A phenylalanine in the last helix of the target lies amid the hydrophobic side chains that a helical minibinder of 90 residues is modelled to cover. The target is a protein from Erysipelotrichales containing a resolvase/invertase-type recombinase catalytic domain.

Target sequence: MKNSLKVWIHCRVSNEHERYLLNYQKKKLLHLVNHSNLRVIGISSEVSKGTNPHSREISTMKTYAKRKEIDAILVYDPTRILVYDDMFAEFKMYCEMNDVVVISLQEIETSFQSFMLSK

Starting binder: NDEEKKEIKKEFKEWADELVKEMPEDDPEERKEMEKEVEDFLDEILEEFLKGHDGKFTDEDLLAAAIQLSIAIRAIYKRIKRRKAKKKKK

Predicted structure:
């Protein structure tokens, strides 16, 4: 697995009546990265307001990053990690200090669509 | 068809090149290594999608390829920068 890139997928919704959207996020992200050169190491899901930087799920991702067991964390958008910009930035910085990129589906979609339009 | 496949590959190579140019690396050999690794990964992605298609890419396929390529580019870049930083640390 020398050339395999290891990916963690994280899903979050803000309240219980949105729980069905966790499966949507999970299936969408898995489908988009299901490829022999990417290996999904784990998937985490939570129903929470996204305001606790010390949640079990956040702590788990930080642990995997510190141990160099993943290369990237993939989310639907940055608020799936933490809703406050400063908290997200701190999480992202922690991951990057451990060589883990945090990637948002919506950000990549916007970047690629903008590139295609500029052509 | 073969022309459509060739054009899609060209478009993704151009998009990948733009992303790579935005990543600061002054050492020409390291930049060349990064570009080679990115090109190899792109070839693998496109070959996998071609196996699953009747010669046609859907919008979902293109988004999936873009996501996977973006992950690879950023991971390759950070690996190269980490290696370079270790060489400079004493």
């Amino acid at each position: 697995m020398k050339n395999s890139l290891k990916v963690w997928i994280h899903c979050r919704v803000s309240n219980e009546h949105e729980r069905y959207l966790l499966n949507y996020q999970k299936k969408k992200l898995l489908h988009l990265v299901n490829h022999s050169n990417l290996r999904v190491i784990g998937i985490s899901s939570e129903v929470s307001k996204g305001t606790n930087p010390h949640s079990r799920e956040i702590s788990t991702m930080k642990t995997y990053a510190k141990r160099k067991e993943i290369d990237a964390i993939l989310v639907y958008d940055p608020t799936r990690i933490l809703v406050y910009d400063d908290m997200f930035a701190e999480f992202k910085m922690y991951c990057e200090m451990n060589d883990v990129v945090v990637i948002s589906l919506q950000e990549i979609e916007t970047s690629f669509q903008s590139f295609m339009l500029s052509k | 068809n073969d022309e459509e496949k060739k054009e899609i590959k060209k478009e993704f190579k151009e998009w990948a090149d733009e992303l790579v140019k935005e990543m600061p690396e002054d050492d020409p050999e390291e930049r060349k290594e990064m570009e080679k690794e990115v090109e190899d990964f792109l070839d693998e992605i496109l070959e996998e999608f071609l196996k699953g298609h009747d010669g046609k890419f859907t919008d979902e396929d293109l988004l999936a390829a873009a996501i996977q390529l973006s992950i690879a580019i950023r991971a390759i870049y950070k690996r190269i920068k980490r290696r370079k930083a270790k060489k400079k640390k004493k």

All structures and outcomes here are computed predictions, plausible but unchecked by experiment. Each mutant is made from the incumbent, the best design so far, and compared with it. Replacements are always in the binder, and the residues they touch are the target's.

## L69V+R74N+K78V

What happens to binding with L69V+R74N+K78V? In the binder's third helix, L69 has no steady partner, R74 lies against the target's V101 and I103, and K78 against E96, D99 and V101.

Predicted binding increases, and this mutant becomes the incumbent. N74 and V78 keep the same partners, while V69 stays free. Shorter, uncharged side chains may suit this partly hydrophobic surface, though no single replacement can be credited.

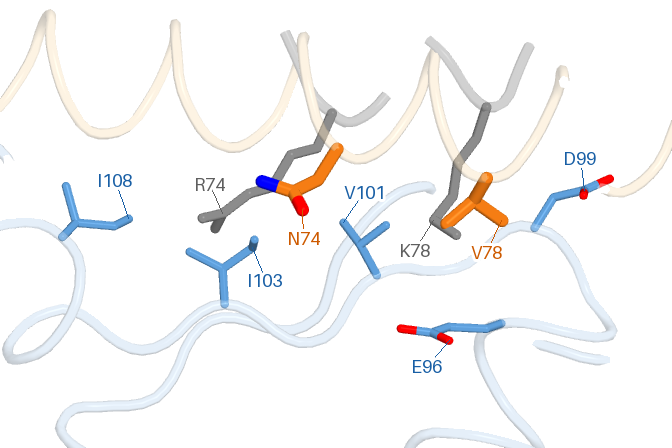
K78V and R74N near E96, D99, V101 and I103, with old side chains gray, new ones orange and target residues blue. Dashes in these pictures mark polar contacts in a single prediction; some don't hold up in repeat predictions, and the text doesn't count them.

## E11D+W15F+R82K

Does E11D+W15F+R82K favour binding? In the first helix, E11 touches M116, and W15 rests on I108, F112 and F115 with a hydrogen bond to S111. R82, in the third, forms a salt bridge with D99.

It makes no predicted difference, so the incumbent stays. D11 trades M116 for a salt bridge with K119, F15 keeps both target phenylalanines, and K82 still pairs with D99. Preserving charge and aromatic character probably limits the effect.

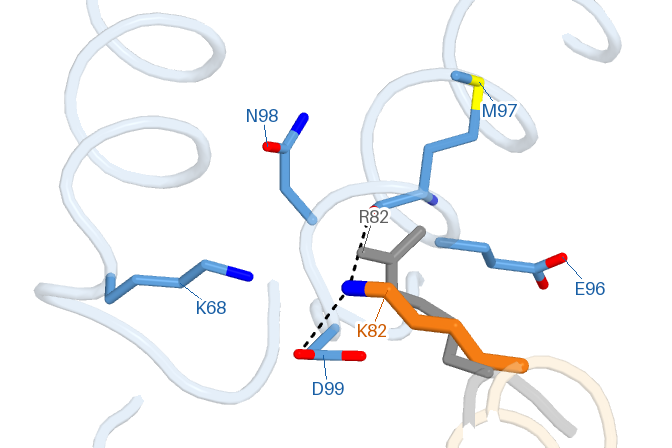
R82K beside the target's K68, M97 and D99.

## Q68L+V78K+R79V

Would you expect Q68L+V78K+R79V to help engagement? Q68 lies along the target's S36–L38 loop, hydrogen bonding to the N37 backbone. V78 touches E96, D99 and V101, and R79 grazes M1 and D99.

No, modelled engagement seems unaffected, and the incumbent remains. L68 gives up the hydrogen bond, K78 touches only D99, and V79 has no steady partner. New contacts from the binder's F49 to H35 and S36 may compensate.

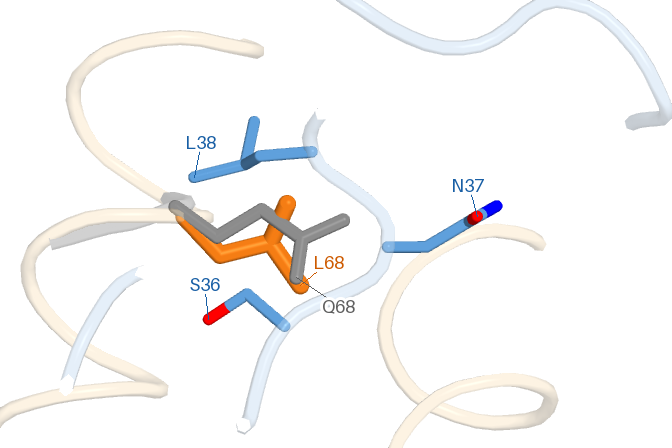
Q68L at the target's S36, N37 and L38.

## E14F+W15G+A72V

How does binding respond to E14F+W15G+A72V? E14 lies on F115 and pairs with K119, W15 spans I108, S111, F112 and F115, and A72 brushes L5.

Predicted binding falls sharply, and the mutant is dropped. F14 and G15 hardly reach the target, and V72 still only brushes L5. Glycine removes a large ring and tends to loosen helices, making it the likeliest cause.

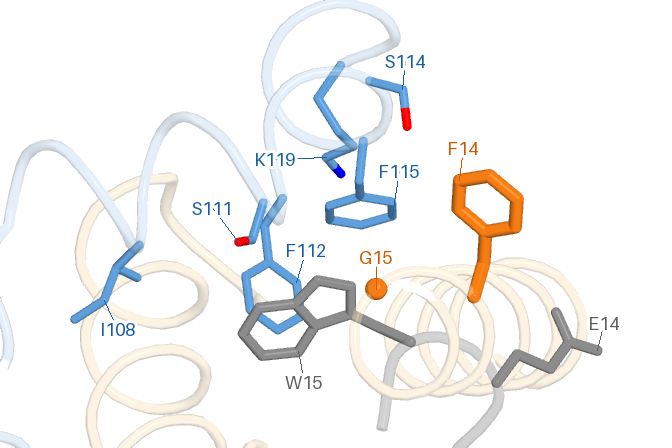
W15G and E14F near the target's S111, F112, S114 and F115.

## F41Y+A64E+S70I

Is F41Y+A64E+S70I favourable for binding? F41, in the second helix, touches M1 and L5. In the third, A64 sits against L32 and H35, and S70 against I108.

It is predicted to disfavour binding strongly and is discarded. Y41 loses M1, E64 exchanges L32 for a hydrogen bond to H31, and I70 adds S111. Several first-helix contacts shift too, suggesting that larger side chains at 64 and 70 disturb a close fit.

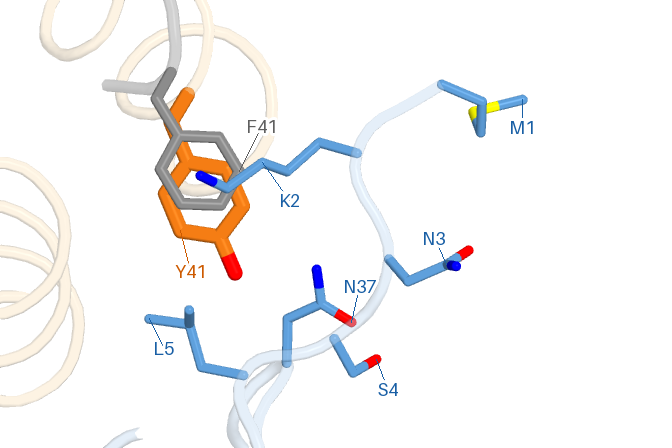
F41Y near the target's M1, L5 and N37.

## L62T

Should L62T help the binder engage? L62, in the third helix, leans on F112.

No, it should hinder engagement in the model, so leucine stays. T62 still touches F112, but a smaller, partly polar side chain probably covers the ring less well. Threonine is also a poorer helix former.

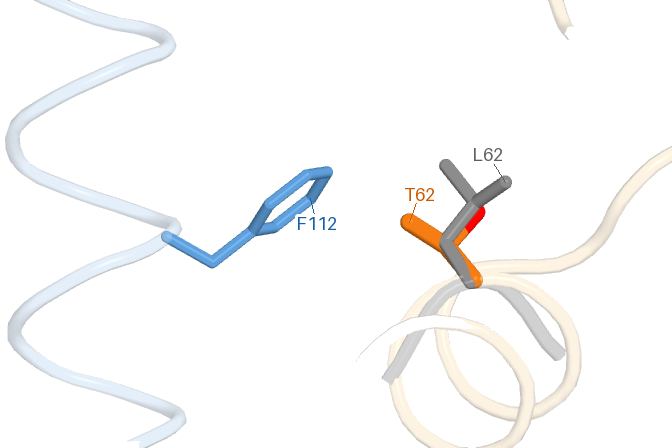
L62T beside the target's F112.

## E60I

What does E60I do to binding? E60, early in the third helix, hydrogen bonds to H31.

Predicted binding stays put, as does the incumbent. I60 lies against H31 and H35, so contact with the histidine rings may make up for the lost bond.

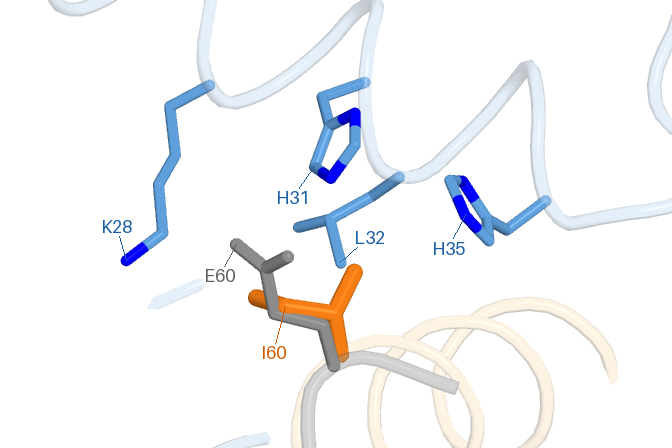
E60I near the target's K28, H31 and H35.

## A66P+S70P+I76L

Does A66P+S70P+I76L work for or against binding? Along the third helix, A66 touches F112, S70 touches I108 and I76 touches M1.

It works heavily against predicted binding and is set aside. The binder cannot be placed reliably, so its new contacts are unknown. Proline lacks the backbone hydrogen a helix needs, and two a turn apart probably break this one.

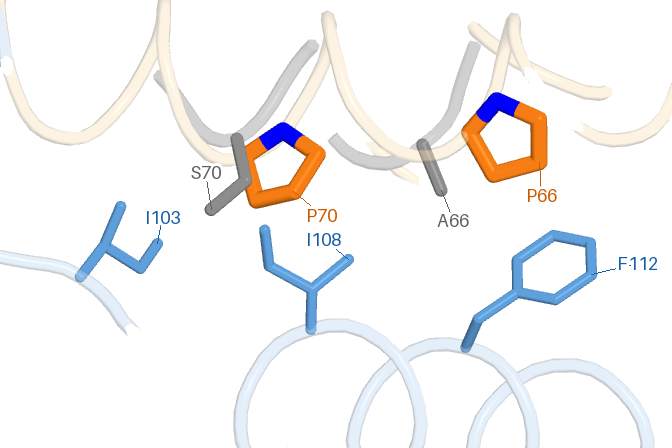
S70P and A66P with the target's I103, I108 and F112.

## E14Q+L63I+R82K

Might E14Q+L63I+R82K improve engagement? E14 meets F115 and K119, L63 nestles among L32, L105 and E109, and R82 meets M97 and D99.

No, engagement is expected to weaken, and the incumbent holds. Q14 loses the salt bridge, I63 keeps only E109, and K82 pairs with the target's D71 instead. Isoleucine's branch near the backbone may fit poorly between the target's leucines, though the replacements are not separated.

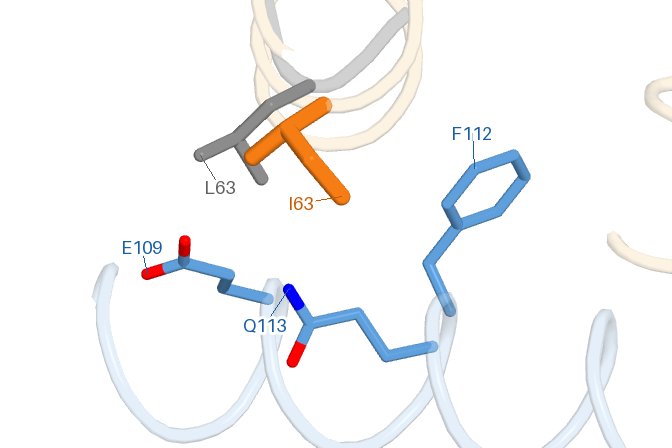
L63I near the target's E109, F112 and Q113, with the old binder overlaid on the new pose.

## Q68E

What becomes of binding with Q68E? Q68 touches S36, N37 and L38, with a hydrogen bond to the N37 backbone.

Predicted binding increases, and the mutant takes over as incumbent. E68 keeps that bond and its contacts with N37 and L38. No new contact explains the gain, although a carboxylate may accept the backbone hydrogen bond more strongly.

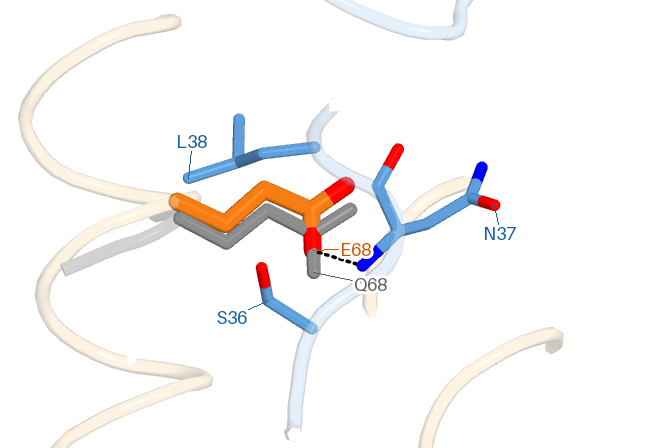
Q68E against the target's S36, N37 and L38.

## E14Y+L19N+V78K

Does E14Y+L19N+V78K favour or disfavour binding? E14 meets F115 and K119, nearby L19 grazes S111, and V78 rests on E96 and V101.

It greatly disfavours modelled binding and is not kept. Y14 retains only F115, N19 has no steady partner, and K78 moves to D99. V78K was tolerated in an earlier combination, so suspicion leans toward the first helix, where L19 may support the binder's own fold.

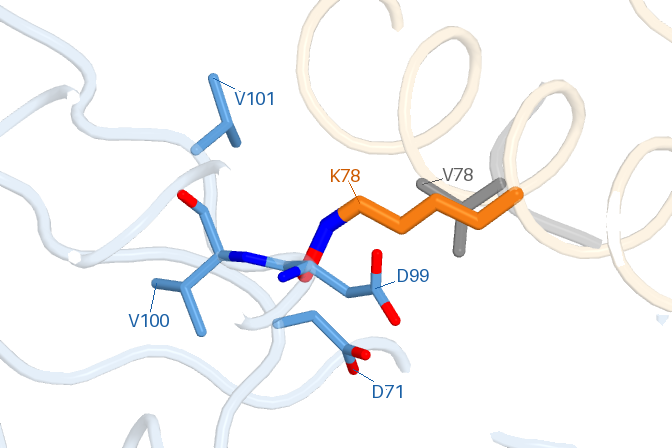
V78K near the target's D71, D99 and V101, with the old binder superimposed on the new pose.

## W15F+E18M+D61K

Would W15F+E18M+D61K help engagement? W15 covers I108, F112 and F115 and bonds to S111, E18 touches F115, and D61 just reaches H35.

No, predicted engagement is about the same, leaving the incumbent in place. F15 holds both phenylalanines, M18 keeps F115, and K61 settles against H35. Tryptophan's hydrogen bond appears dispensable here.

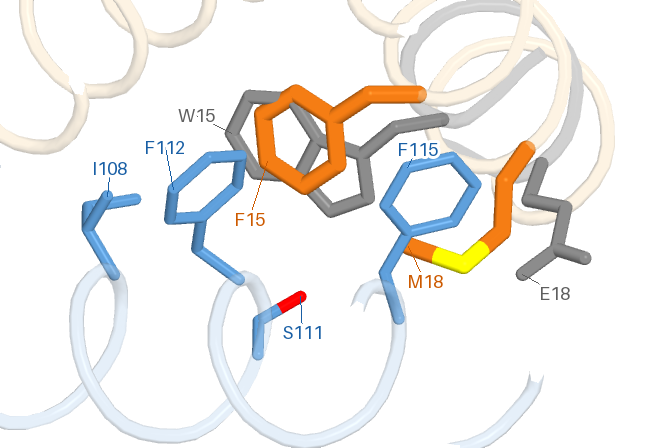
W15F and E18M by the target's S111, F112 and F115.

## W15F+F41V+R82K

Which way does binding move with W15F+F41V+R82K? W15 lies across the target's last helix, F41 touches L5, and R82 meets M97 and D99.

Predicted binding decreases, and the mutant is passed over. F15 touches S111 and F112, K82 keeps the salt bridge, and V41 loses steady contact. The other two replacements were tolerated together before, which points tentatively to valine being too short at 41.

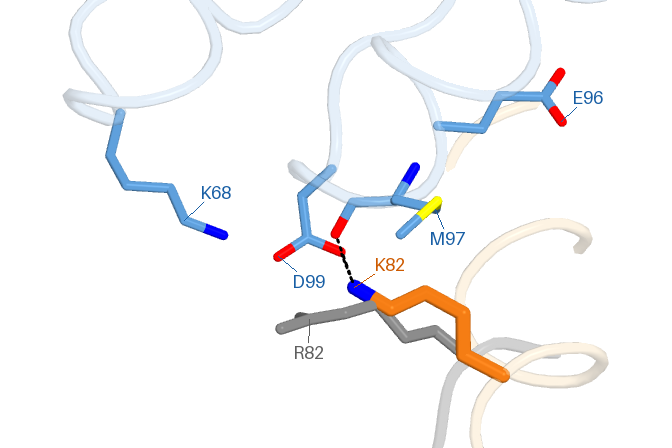
R82K near the target's E96, M97 and D99.

## E11W+I71W+V78H

Is binding favoured by E11W+I71W+V78H? E11 touches M116, I71 fits among the target's L5, L38, A72 and I103, and V78 touches E96 and V101.

It is strongly disfavoured in the prediction, so the incumbent stands. W11 keeps M116 and H78 keeps only E96. W71 leaves L38 and A72 for the target's D71 and V101, suggesting that it is too bulky for isoleucine's pocket, although the others may contribute.

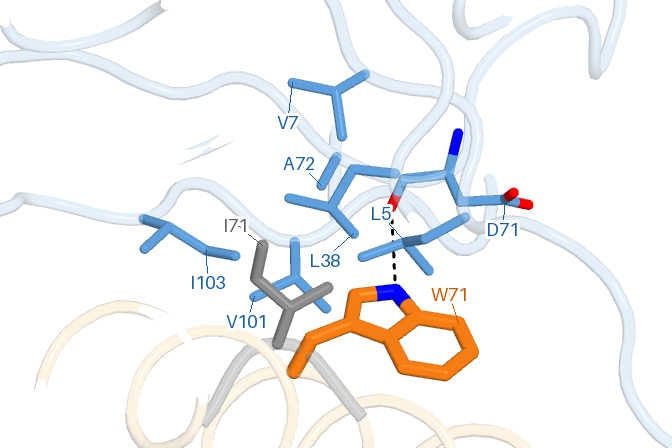
I71W among the target's L5, L38, D71, A72 and I103.

## E11D+G52K+A75V

Do you expect E11D+G52K+A75V to aid engagement? E11 touches M116, G52 in the second helix has no steady partner, and A75 in the third skims V101.

Yes, it should help according to the model, and this is the new incumbent. D11 adds a salt bridge with K119, K52 hydrogen bonds to the backbone of N34 and S36, and V75 rests on the target's D71 and V101. Each adds contacts, so the benefit may be shared.

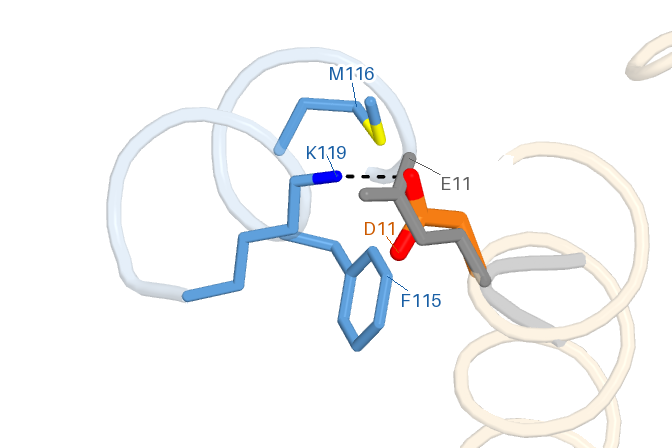
E11D near the target's F115, M116 and K119.

## E48K

What happens to binding with E48K? E48, in the second helix, has no steady partner in the incumbent.

Computed binding holds level, and glutamate is retained. K48 reaches N37, while the binder's E44 loses a hydrogen bond to M1. This peripheral position seems to accept either charge.

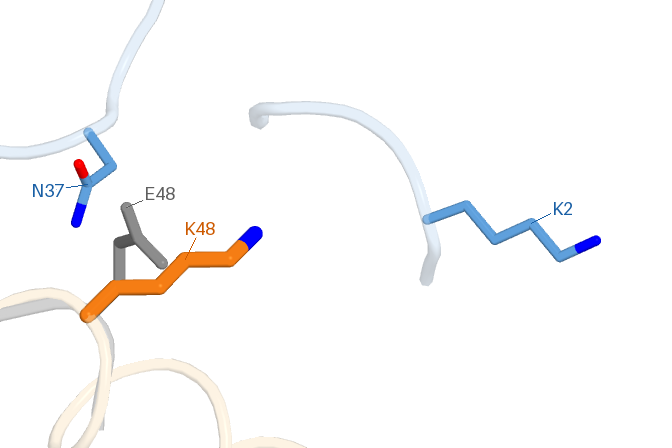
E48K near the target's K2 and N37.

## W15H

Does W15H favour binding? W15 covers I108, F112 and F115 and hydrogen bonds to S111.

It disfavours predicted binding, so tryptophan stays. H15 keeps only the two phenylalanines. Phenylalanine at 15 has managed with those same partners, so histidine's smaller, more polar ring is the likely problem.

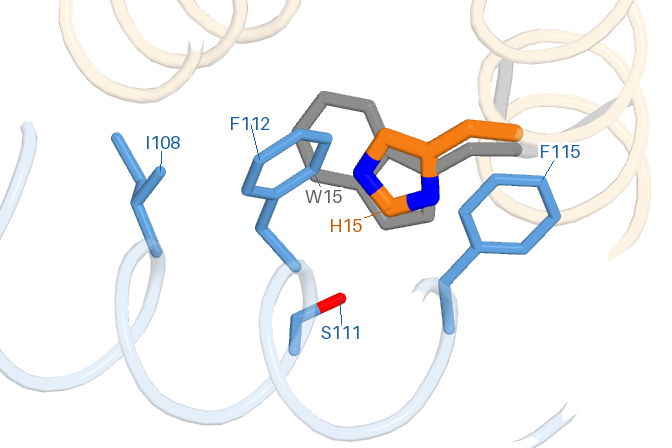
W15H facing the target's I108, S111, F112 and F115.

## W15F+D17Q+F41I

Should W15F+D17Q+F41I help engagement? W15 meets I108, S111, F112 and F115, D17 has no steady partner, and F41 touches M1 and L5.

No, engagement seems unchanged in the model, and the incumbent is kept. F15 holds both phenylalanines, Q17 stays free, and I41 keeps M1. Isoleucine may preserve enough reach at 41 where valine did not.

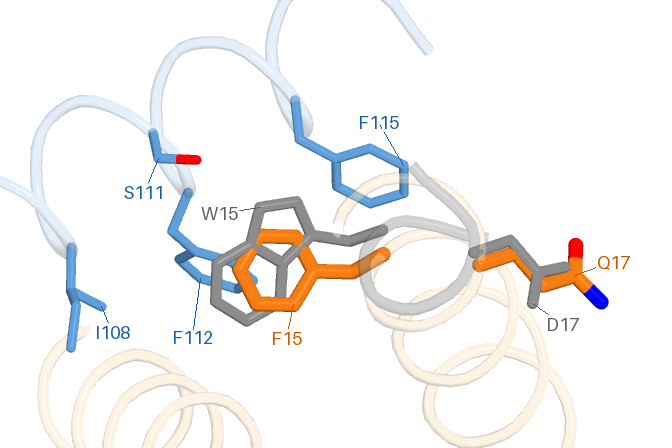
W15F and D17Q with the target's I108, S111, F112 and F115.

## What the target asks of a binder

The best design carries E11D+G52K+Q68E+L69V+R74N+A75V+K78V. It is predicted to bind far better than the start, with a confidently modelled interface.

Final binder: NDEEKKEIKKDFKEWADELVKEMPEDDPEERKEMEKEVEDFLDEILEEFLKKHDGKFTDEDLLAAAIEVSIAINVIYVRIKRRKAKKKKK

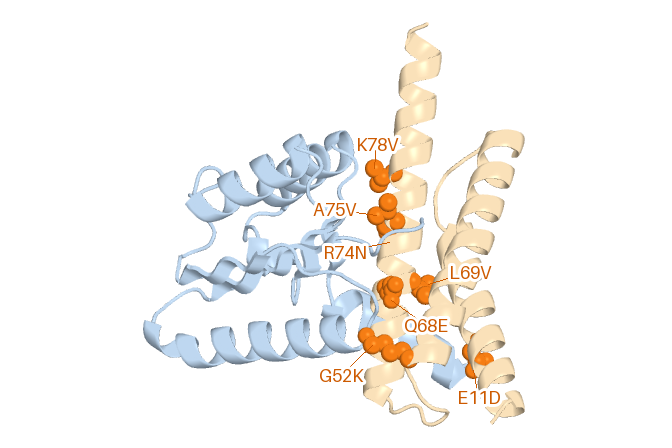
The final complex, with the target pale blue, the binder pale orange and side chains that differ from the start as orange spheres.

The predictions favor an unbroken third helix laid along the target's hydrophobic surface. That means leucine at binder position 62 against F112, leucine at 63 against L32 and L105, and isoleucines at 67 and 71 against the patch around L38, I103 and I108. Positions 64, 66 and 70 seem best kept small, and the compact N74, V75 and V78 suit the surface around V101.

The target's F112 and F115 call for a large hydrophobic ring at binder position 15, either tryptophan or phenylalanine. Position 41 appears to need a sizeable hydrophobic side chain near M1 and L5. Around these, the predictions favor glutamate at 68 for the N37 backbone, lysine at 52 for the backbone of N34 and S36, an acid near K119 and a base near D99. Positions 48 and 60 are more forgiving.

Avoid threonine at 62 and histidine at 15, each predicted to weaken binding on its own. On the less direct evidence of combined replacements, also avoid glycine at 15, valine at 41, tryptophan at 71 and prolines within the third helix.